# Substitutions in a minibinder against a Sulfurospirillum protein

The target is a dinitrogenase iron-molybdenum cofactor biosynthesis domain-containing protein from Sulfurospirillum.

Target sequence: MIAVPVKTEKGDVIAPLFGKANYFSLIDAQGHIATRECSVQGGMNVVPWLQNLGVKTVLLNHVGEKPFHALLGAGIDIYYVGKERIMLKEALDQLHKGTLEKVTVMNYMKLLGDDGDHHDSGGCGCGH

Starting binder sequence: PSESEINEILIKEVLEKIEEYERLIKNGNIEELRRLAKEVKGMIEEVRKRGYSDDKMEDVLERLFLLLDKIEDRIEELEAAAR

Predicted starting complex, target first:
Amino acid sequence: MIAVPVKTEKGDVIAPLFGKANYFSLIDAQGHIATRECSVQGGMNVVPWLQNLGVKTVLLNHVGEKPFHALLGAGIDIYYVGKERIMLKEALDQLHKGTLEKVTVMNYMKLLGDDGDHHDSGGCGCGH
Amino acid sequence: PSESEINEILIKEVLEKIEEYERLIKNGNIEELRRLAKEVKGMIEEVRKRGYSDDKMEDVLERLFLLLDKIEDRIEELEAAAR
């Protein structure tokens, strides 16, 4: 089961903050989508709530470091949908095409945290 | 200056910008709002460099993400109205 934080009960736009989302859209193996109101607040409380629903995968925009580690510790895969506003339908299309980046301890800081390539000068890739 | 002092200065500066930008959303045109969104994205990157492990900096970061979301809502409203 895939869970995605969404801004409204309609499940159209992905919510910017995992731990502050009022709704989650749940996608089963057949692609059926059901949007549920999240009854807990704070990312550390959302993770066990998702576990109890049988969630194995989350698509998200931003997640704090503590809830990120809690998701991984729960065996929940994390996919990053990018910095820009995105609709649920588009994010699911990107997941199925394999174009979303899976978030791991190796890339969390690059994707969602500190850039990491500031003053060490060796091998900097920030071309802009 | 200590890391704590640098973070407090950054927090204060960013909170002042958030309040300023929230006022600008109401009266901005689409071009101005796109510029504000770009600046908010820059502030998000600056906060990430300093404080993702500090509760105060995490709160500021969350406020920046919510501000960006409000700007994008306003842009969509104005684009819809332009039809």

All structures and changes in binding described here are computational predictions, and none has been checked by experiment.

Variant 1. D69E in the starting binder makes predicted affinity much lower. D69, on helix 3, rests against the target's K7 and P16, forms salt bridges with K7 and R85, and makes a backbone hydrogen bond to R85. Glutamate keeps the charge, yet the variant cannot be placed reliably on the target, suggesting that this site has little tolerance for an extra methylene.

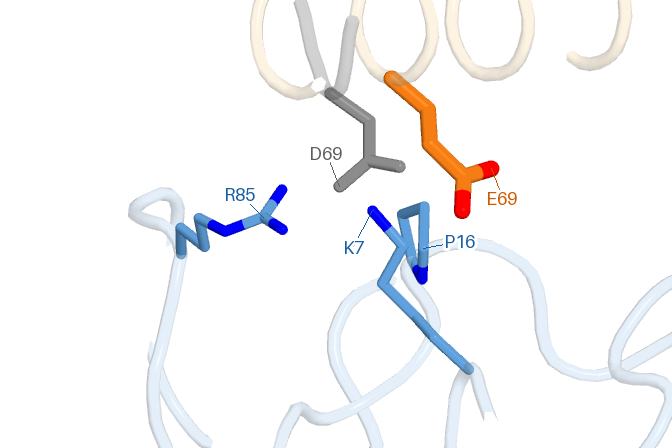
D69E beside target K7, P16 and R85, with the old side chain in gray, the new one in orange and target residues in blue. Dashes in these pictures mark polar contacts in a single prediction; the description keeps to bonds found in a majority of the models.

Variant 2. With L66Y, predicted affinity is far lower. L66, also on helix 3, makes a hydrophobic contact with the target's L17. Tyrosine leaves the binding mode uncertain, perhaps because its rigid ring does not fit where leucine does. The starting design remains the current lead.

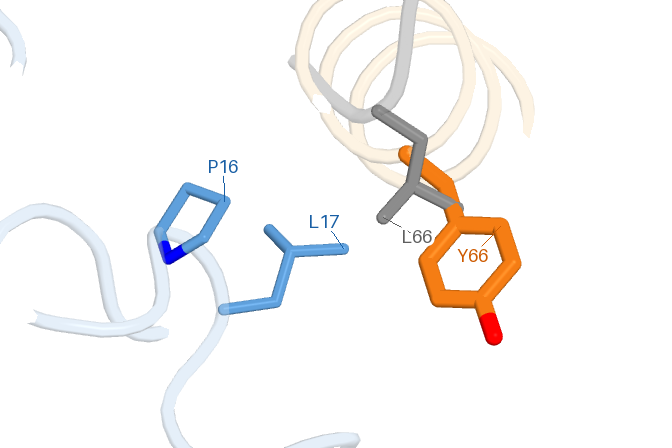
L66Y with target P16 and L17.

Variant 3. G51A and F65Y together give higher predicted affinity, and this becomes the current lead. Position 51, in helix 2, has no lasting target contact as either residue. On helix 3, Y65 lies against the target's L17 and H62 just as F65 does, and elsewhere binder D55 gains a salt bridge to target K66. Alanine may steady the helix while tyrosine preserves the aromatic packing, but neither can be credited separately.

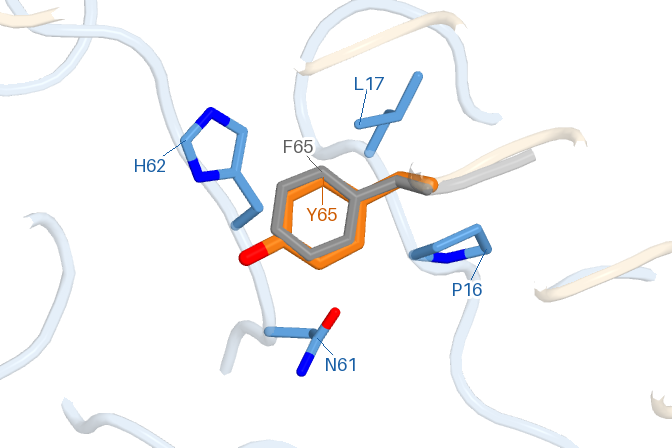
F65Y with target P16, L17, N61 and H62.

Variant 4. Combining E45A with L66Y leaves predicted affinity much lower, and no dependable complex emerges. E45, on helix 2, pairs with target K83 in the starting design but sits near the like-charged D115 in the current lead. Removing that charge might seem helpful. However, L66Y is already damaging alone, so little can be learned about the alanine.

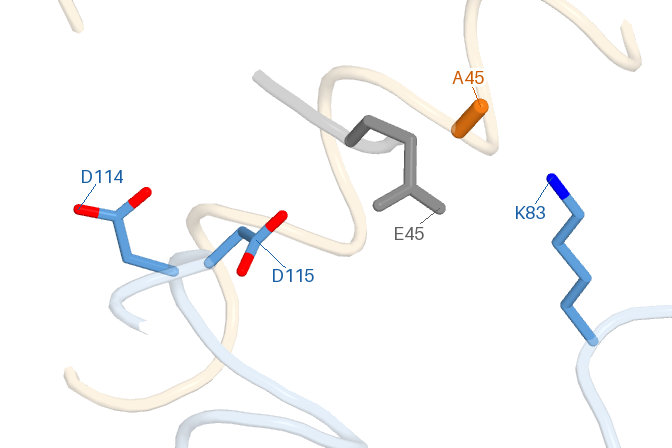
E45A with target K83, D114 and D115.

Variant 5. Predicted affinity is sharply lower for E58D. E58, on helix 3, hydrogen-bonds to the target's H62, whereas the aspartate variant has no well-defined placement. The shorter side chain may be unable to reach the histidine, so keeping the charge is not enough.

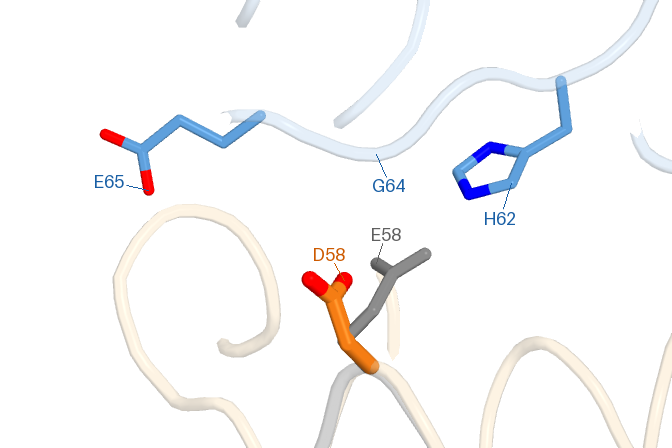
E58D, overlaid on the current lead's pose, with target H62, G64 and E65.

Variant 6. E58M also gives lower predicted affinity, though by a smaller margin. Methionine has roughly glutamate's reach but no carboxylate, and it makes no consistent target contact. The hydrogen bond to H62 disappears, as does the salt bridge from binder D55 to target K66. Position 58 appears to need both length and a good hydrogen-bonding group.

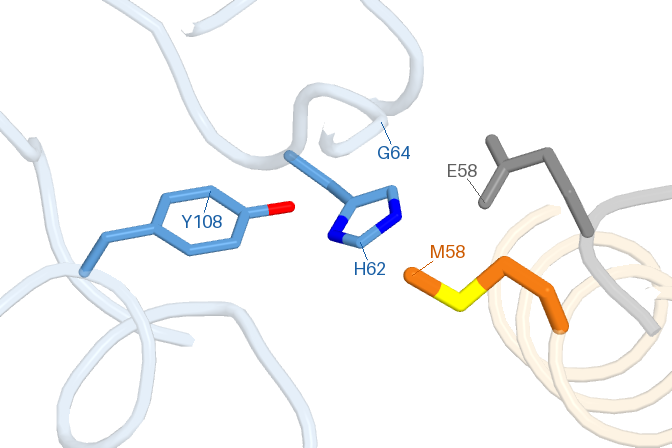
E58M with target H62, G64 and Y108.

Variant 7. E3R yields higher predicted affinity and joins G51A and F65Y in the current lead. Neither glutamate nor arginine at this helix 1 position keeps contact with the target, so the interface does not explain the gain. A shift in the acidic binder's overall charge is one possibility.

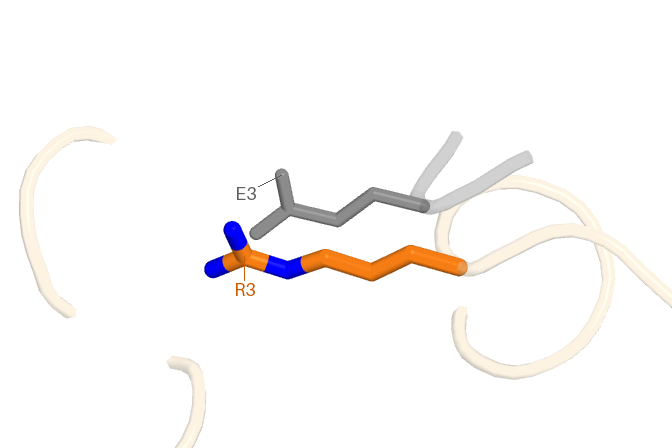
E3R, with no target residue near enough to draw.

Variant 8. For S53G, predicted affinity is higher, and the substitution is carried forward. S53, in the loop between helices 2 and 3, hydrogen-bonds to target E65 through both side chain and backbone. Glycine keeps only the backbone bond, while the neighboring binder residue Y52 gains a hydrogen bond to target H69. Glycine's conformational freedom may let the loop settle more favorably, outweighing the lost hydroxyl.

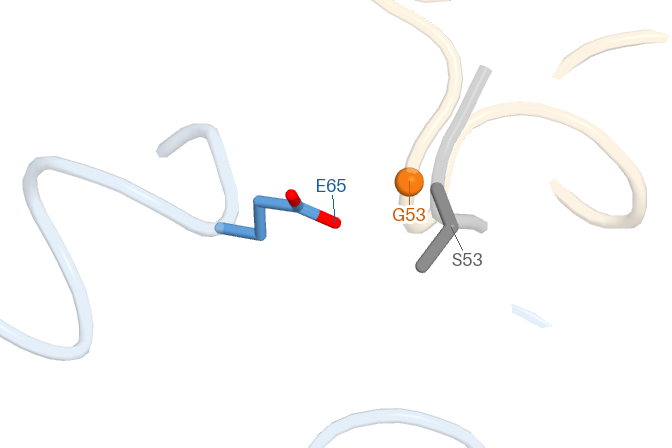
S53G with target E65.

Variant 9. E72Q leaves predicted affinity essentially unchanged and is not kept. E72, on helix 3, lies against target R85 and forms a salt bridge with it, but is also close to the acidic E84. Neutral glutamine only grazes R85. Losing an attraction and a repulsion together may roughly cancel out.

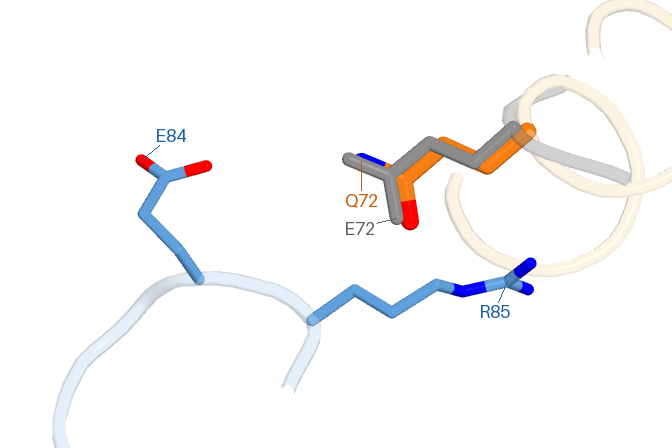
E72Q with target E84 and R85.

Variant 10. Pairing N29S with E72Q gives about the same predicted affinity as the current lead, which stays in place. Loop position 29 has no persistent target contact before or after, and Q72 again trades the R85 salt bridge for a glancing touch. Comparison with variant 9 suggests that the serine adds little.

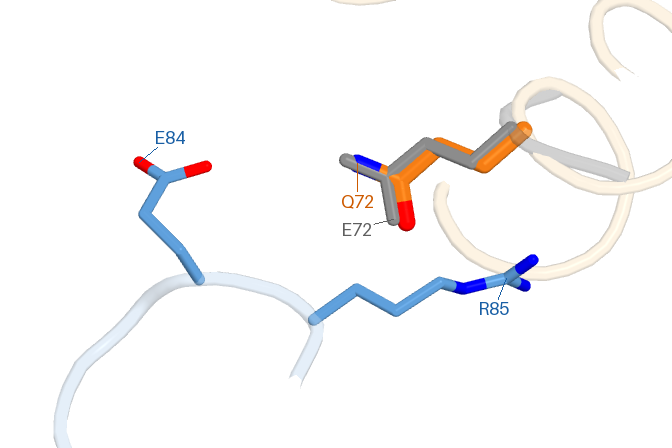
E72Q, in the variant that also carries N29S, with target E84 and R85.

Variant 11. Predicted affinity holds about level with K56E, and the current lead stands. Neither side chain at this helix 3 position engages the target steadily. Even reversing the charge matters little here, which cautions against attributing the E3R gain simply to net charge.

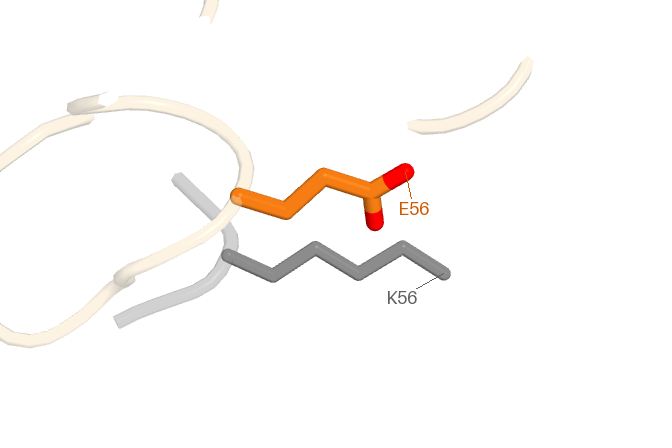
K56E, with no target residue in drawing range.

Variant 12. R48Q with L61A results in much lower predicted affinity. R48, on helix 2, hydrogen-bonds to the backbone of target L111, L112 and G113 and nestles against L112 and G113, despite the like charge of nearby K83. Glutamine merely brushes H62, L112, G113 and D114. On helix 3, alanine gives up the contact that L61 makes with target H62. Both losses are plausible causes, and their shares cannot be separated.

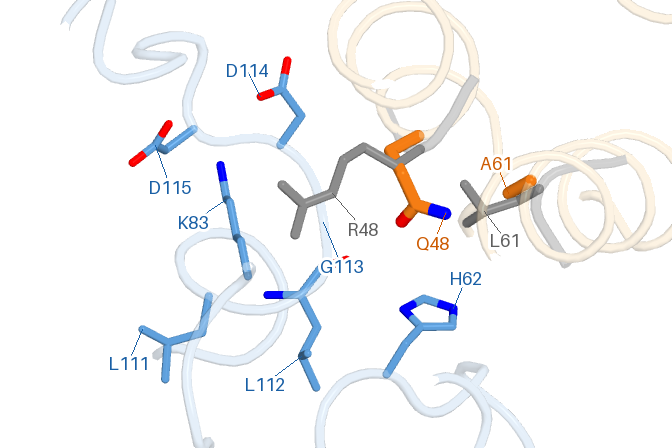
R48Q and L61A with target H62, K83, L111, L112, G113, D114 and D115.

Variant 13. When K38R accompanies E58M, predicted affinity is far lower. Position 38, in helix 2, makes no stable target contact with either side chain. M58 now leans on target G64 instead of hydrogen-bonding to H62, and binder E62 loses its salt bridge to target K20. The drop exceeds that in variant 6, but the current lead has changed since then, so K38R is not necessarily responsible.

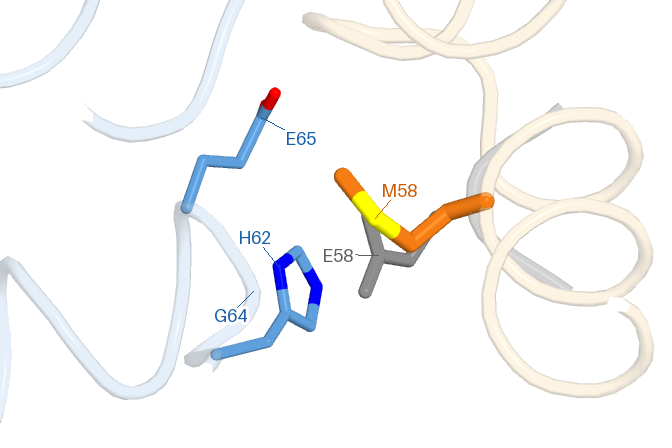
E58M with target H62, G64 and E65.

Variant 14. Y65R brings a large drop in predicted affinity. The ring of Y65 covers target L17 and H62, and with arginine the model finds no trustworthy arrangement of the two proteins. Since phenylalanine and tyrosine both fit here, the patch probably favors a flat aromatic surface over a flexible, charged chain.

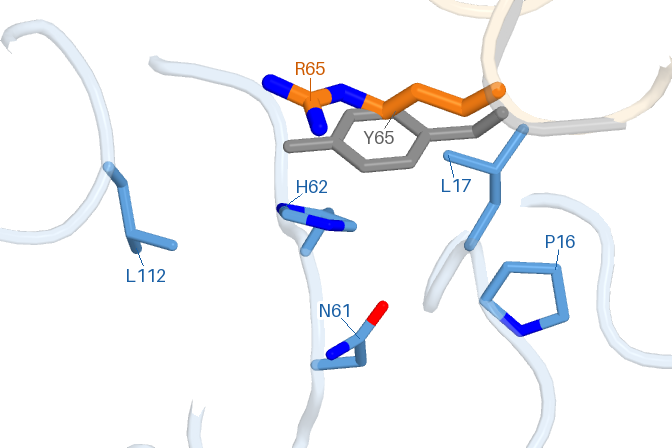
Y65R with target P16, L17, N61, H62 and L112.

Variant 15. L36M makes no appreciable difference to predicted affinity and is not adopted. This helix 2 position has no regular target contact as leucine or methionine, and exchanging similar hydrophobic residues probably disturbs the binder very little.

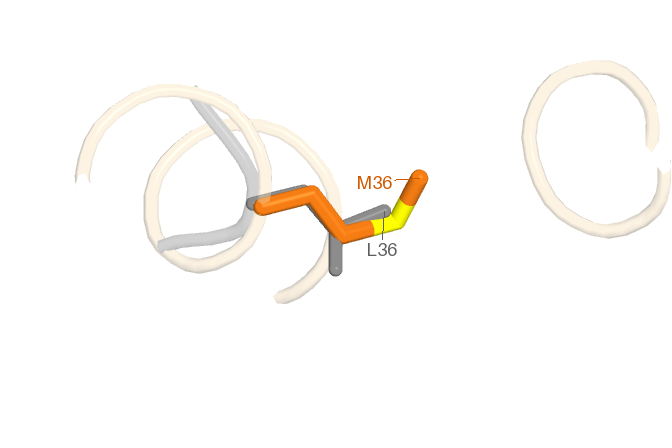
L36M, with no target residue close enough to show.

Variant 16. With E45Y and D69W, predicted affinity is much lower, and the binder's position becomes uncertain. Tyrosine removes the charge near target D115, while tryptophan replaces the small acid that bridges K7 and R85 with a bulky, neutral ring. Given that even D69E is poorly tolerated, D69W is the likelier cause, although it is not tested alone.

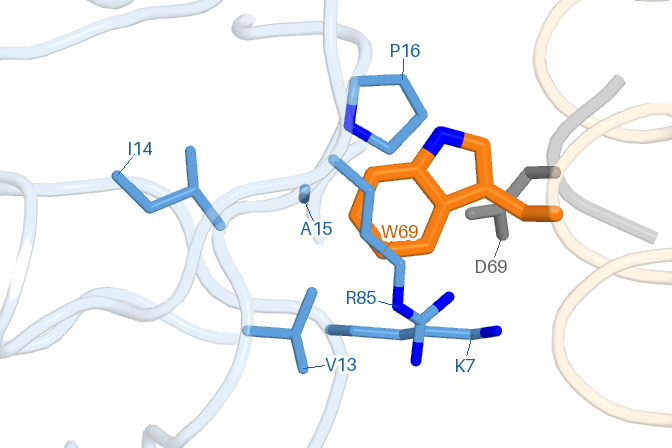
D69W with target K7, V13, I14, A15, P16 and R85.

Variant 17. E45S plus D73Q sends predicted affinity far lower, with no convincing bound structure. D73, on helix 3, forms salt bridges with target K7 and R85, which glutamine cannot reproduce. That loss could well outweigh any relief from removing the acid near D115, but the serine may also contribute.

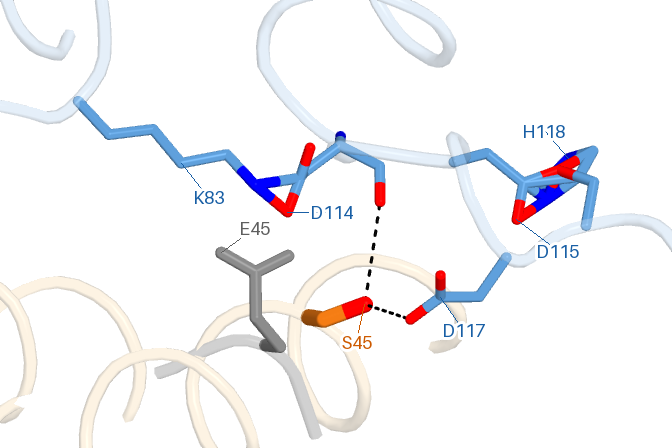
E45S with target K83, D114, D115, D117 and H118.

Variant 18. Predicted affinity is much lower for K41L with D73S, and the complex is again poorly defined. Leucine removes the charge by which K41, on helix 2, pairs with target E84, and serine removes the charge facing K7 and R85. Both variants that neutralize D73 fare badly, hinting that it matters, though each includes another substitution.

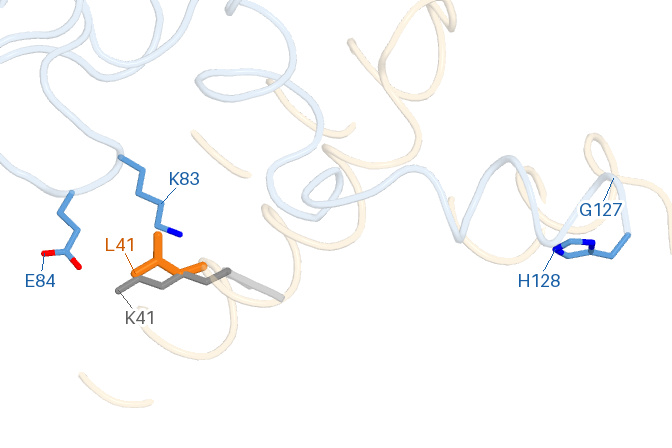
K41L with target K83, E84, G127 and H128.

The best design overall is variant 8, which carries E3R, G51A, S53G and F65Y. Its predicted affinity is much higher than the starting binder's, and its interface is modelled with confidence.

Final binder sequence: PSRSEINEILIKEVLEKIEEYERLIKNGNIEELRRLAKEVKGMIEEVRKRAYGDDKMEDVLERLYLLLDKIEDRIEELEAAAR

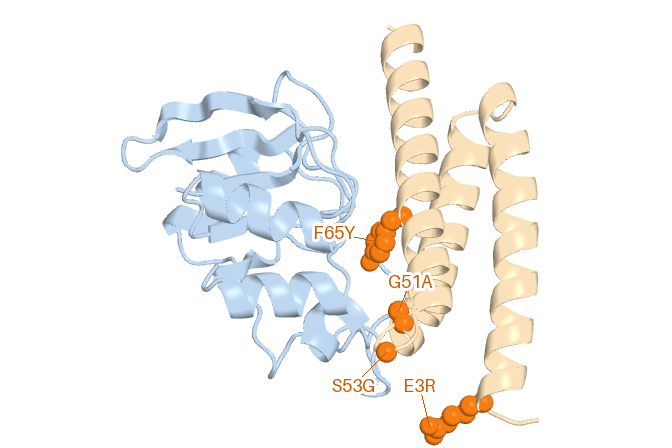
The final complex, with the target in pale blue, the binder in pale orange and side chains that differ from the start as orange spheres.

The predictions favor a binder whose helix 3 presents acids to the target's K7 and R85. Aspartate at 69 is the clearest requirement, with less direct evidence for D73. E76 and E72 also pair with R85, although the charge at 72 appears dispensable. Around target L17 and H62, the preferred arrangement is an aromatic ring at 65, leucine at 66 and a full-length glutamate at 58, with L61 against H62 and E62 paired with target K20.

On helix 2, the favored design retains R48 against the backbone of target L111 to G113, and K41 opposite target E84, though these residues, like L61, are changed only in pairs. Glycine at loop position 53 is preferred to serine, with Y52 contacting target E65, Y108, M109 and H69, and nearby D55 reaching target K66. The predictions argue against enlarging 66 or 69, shortening or neutralizing 58, putting arginine at 65 and, more tentatively, removing the charge at 73. Even a substitution as conservative as aspartate to glutamate can be costly when the original side chain seems closely matched to its site.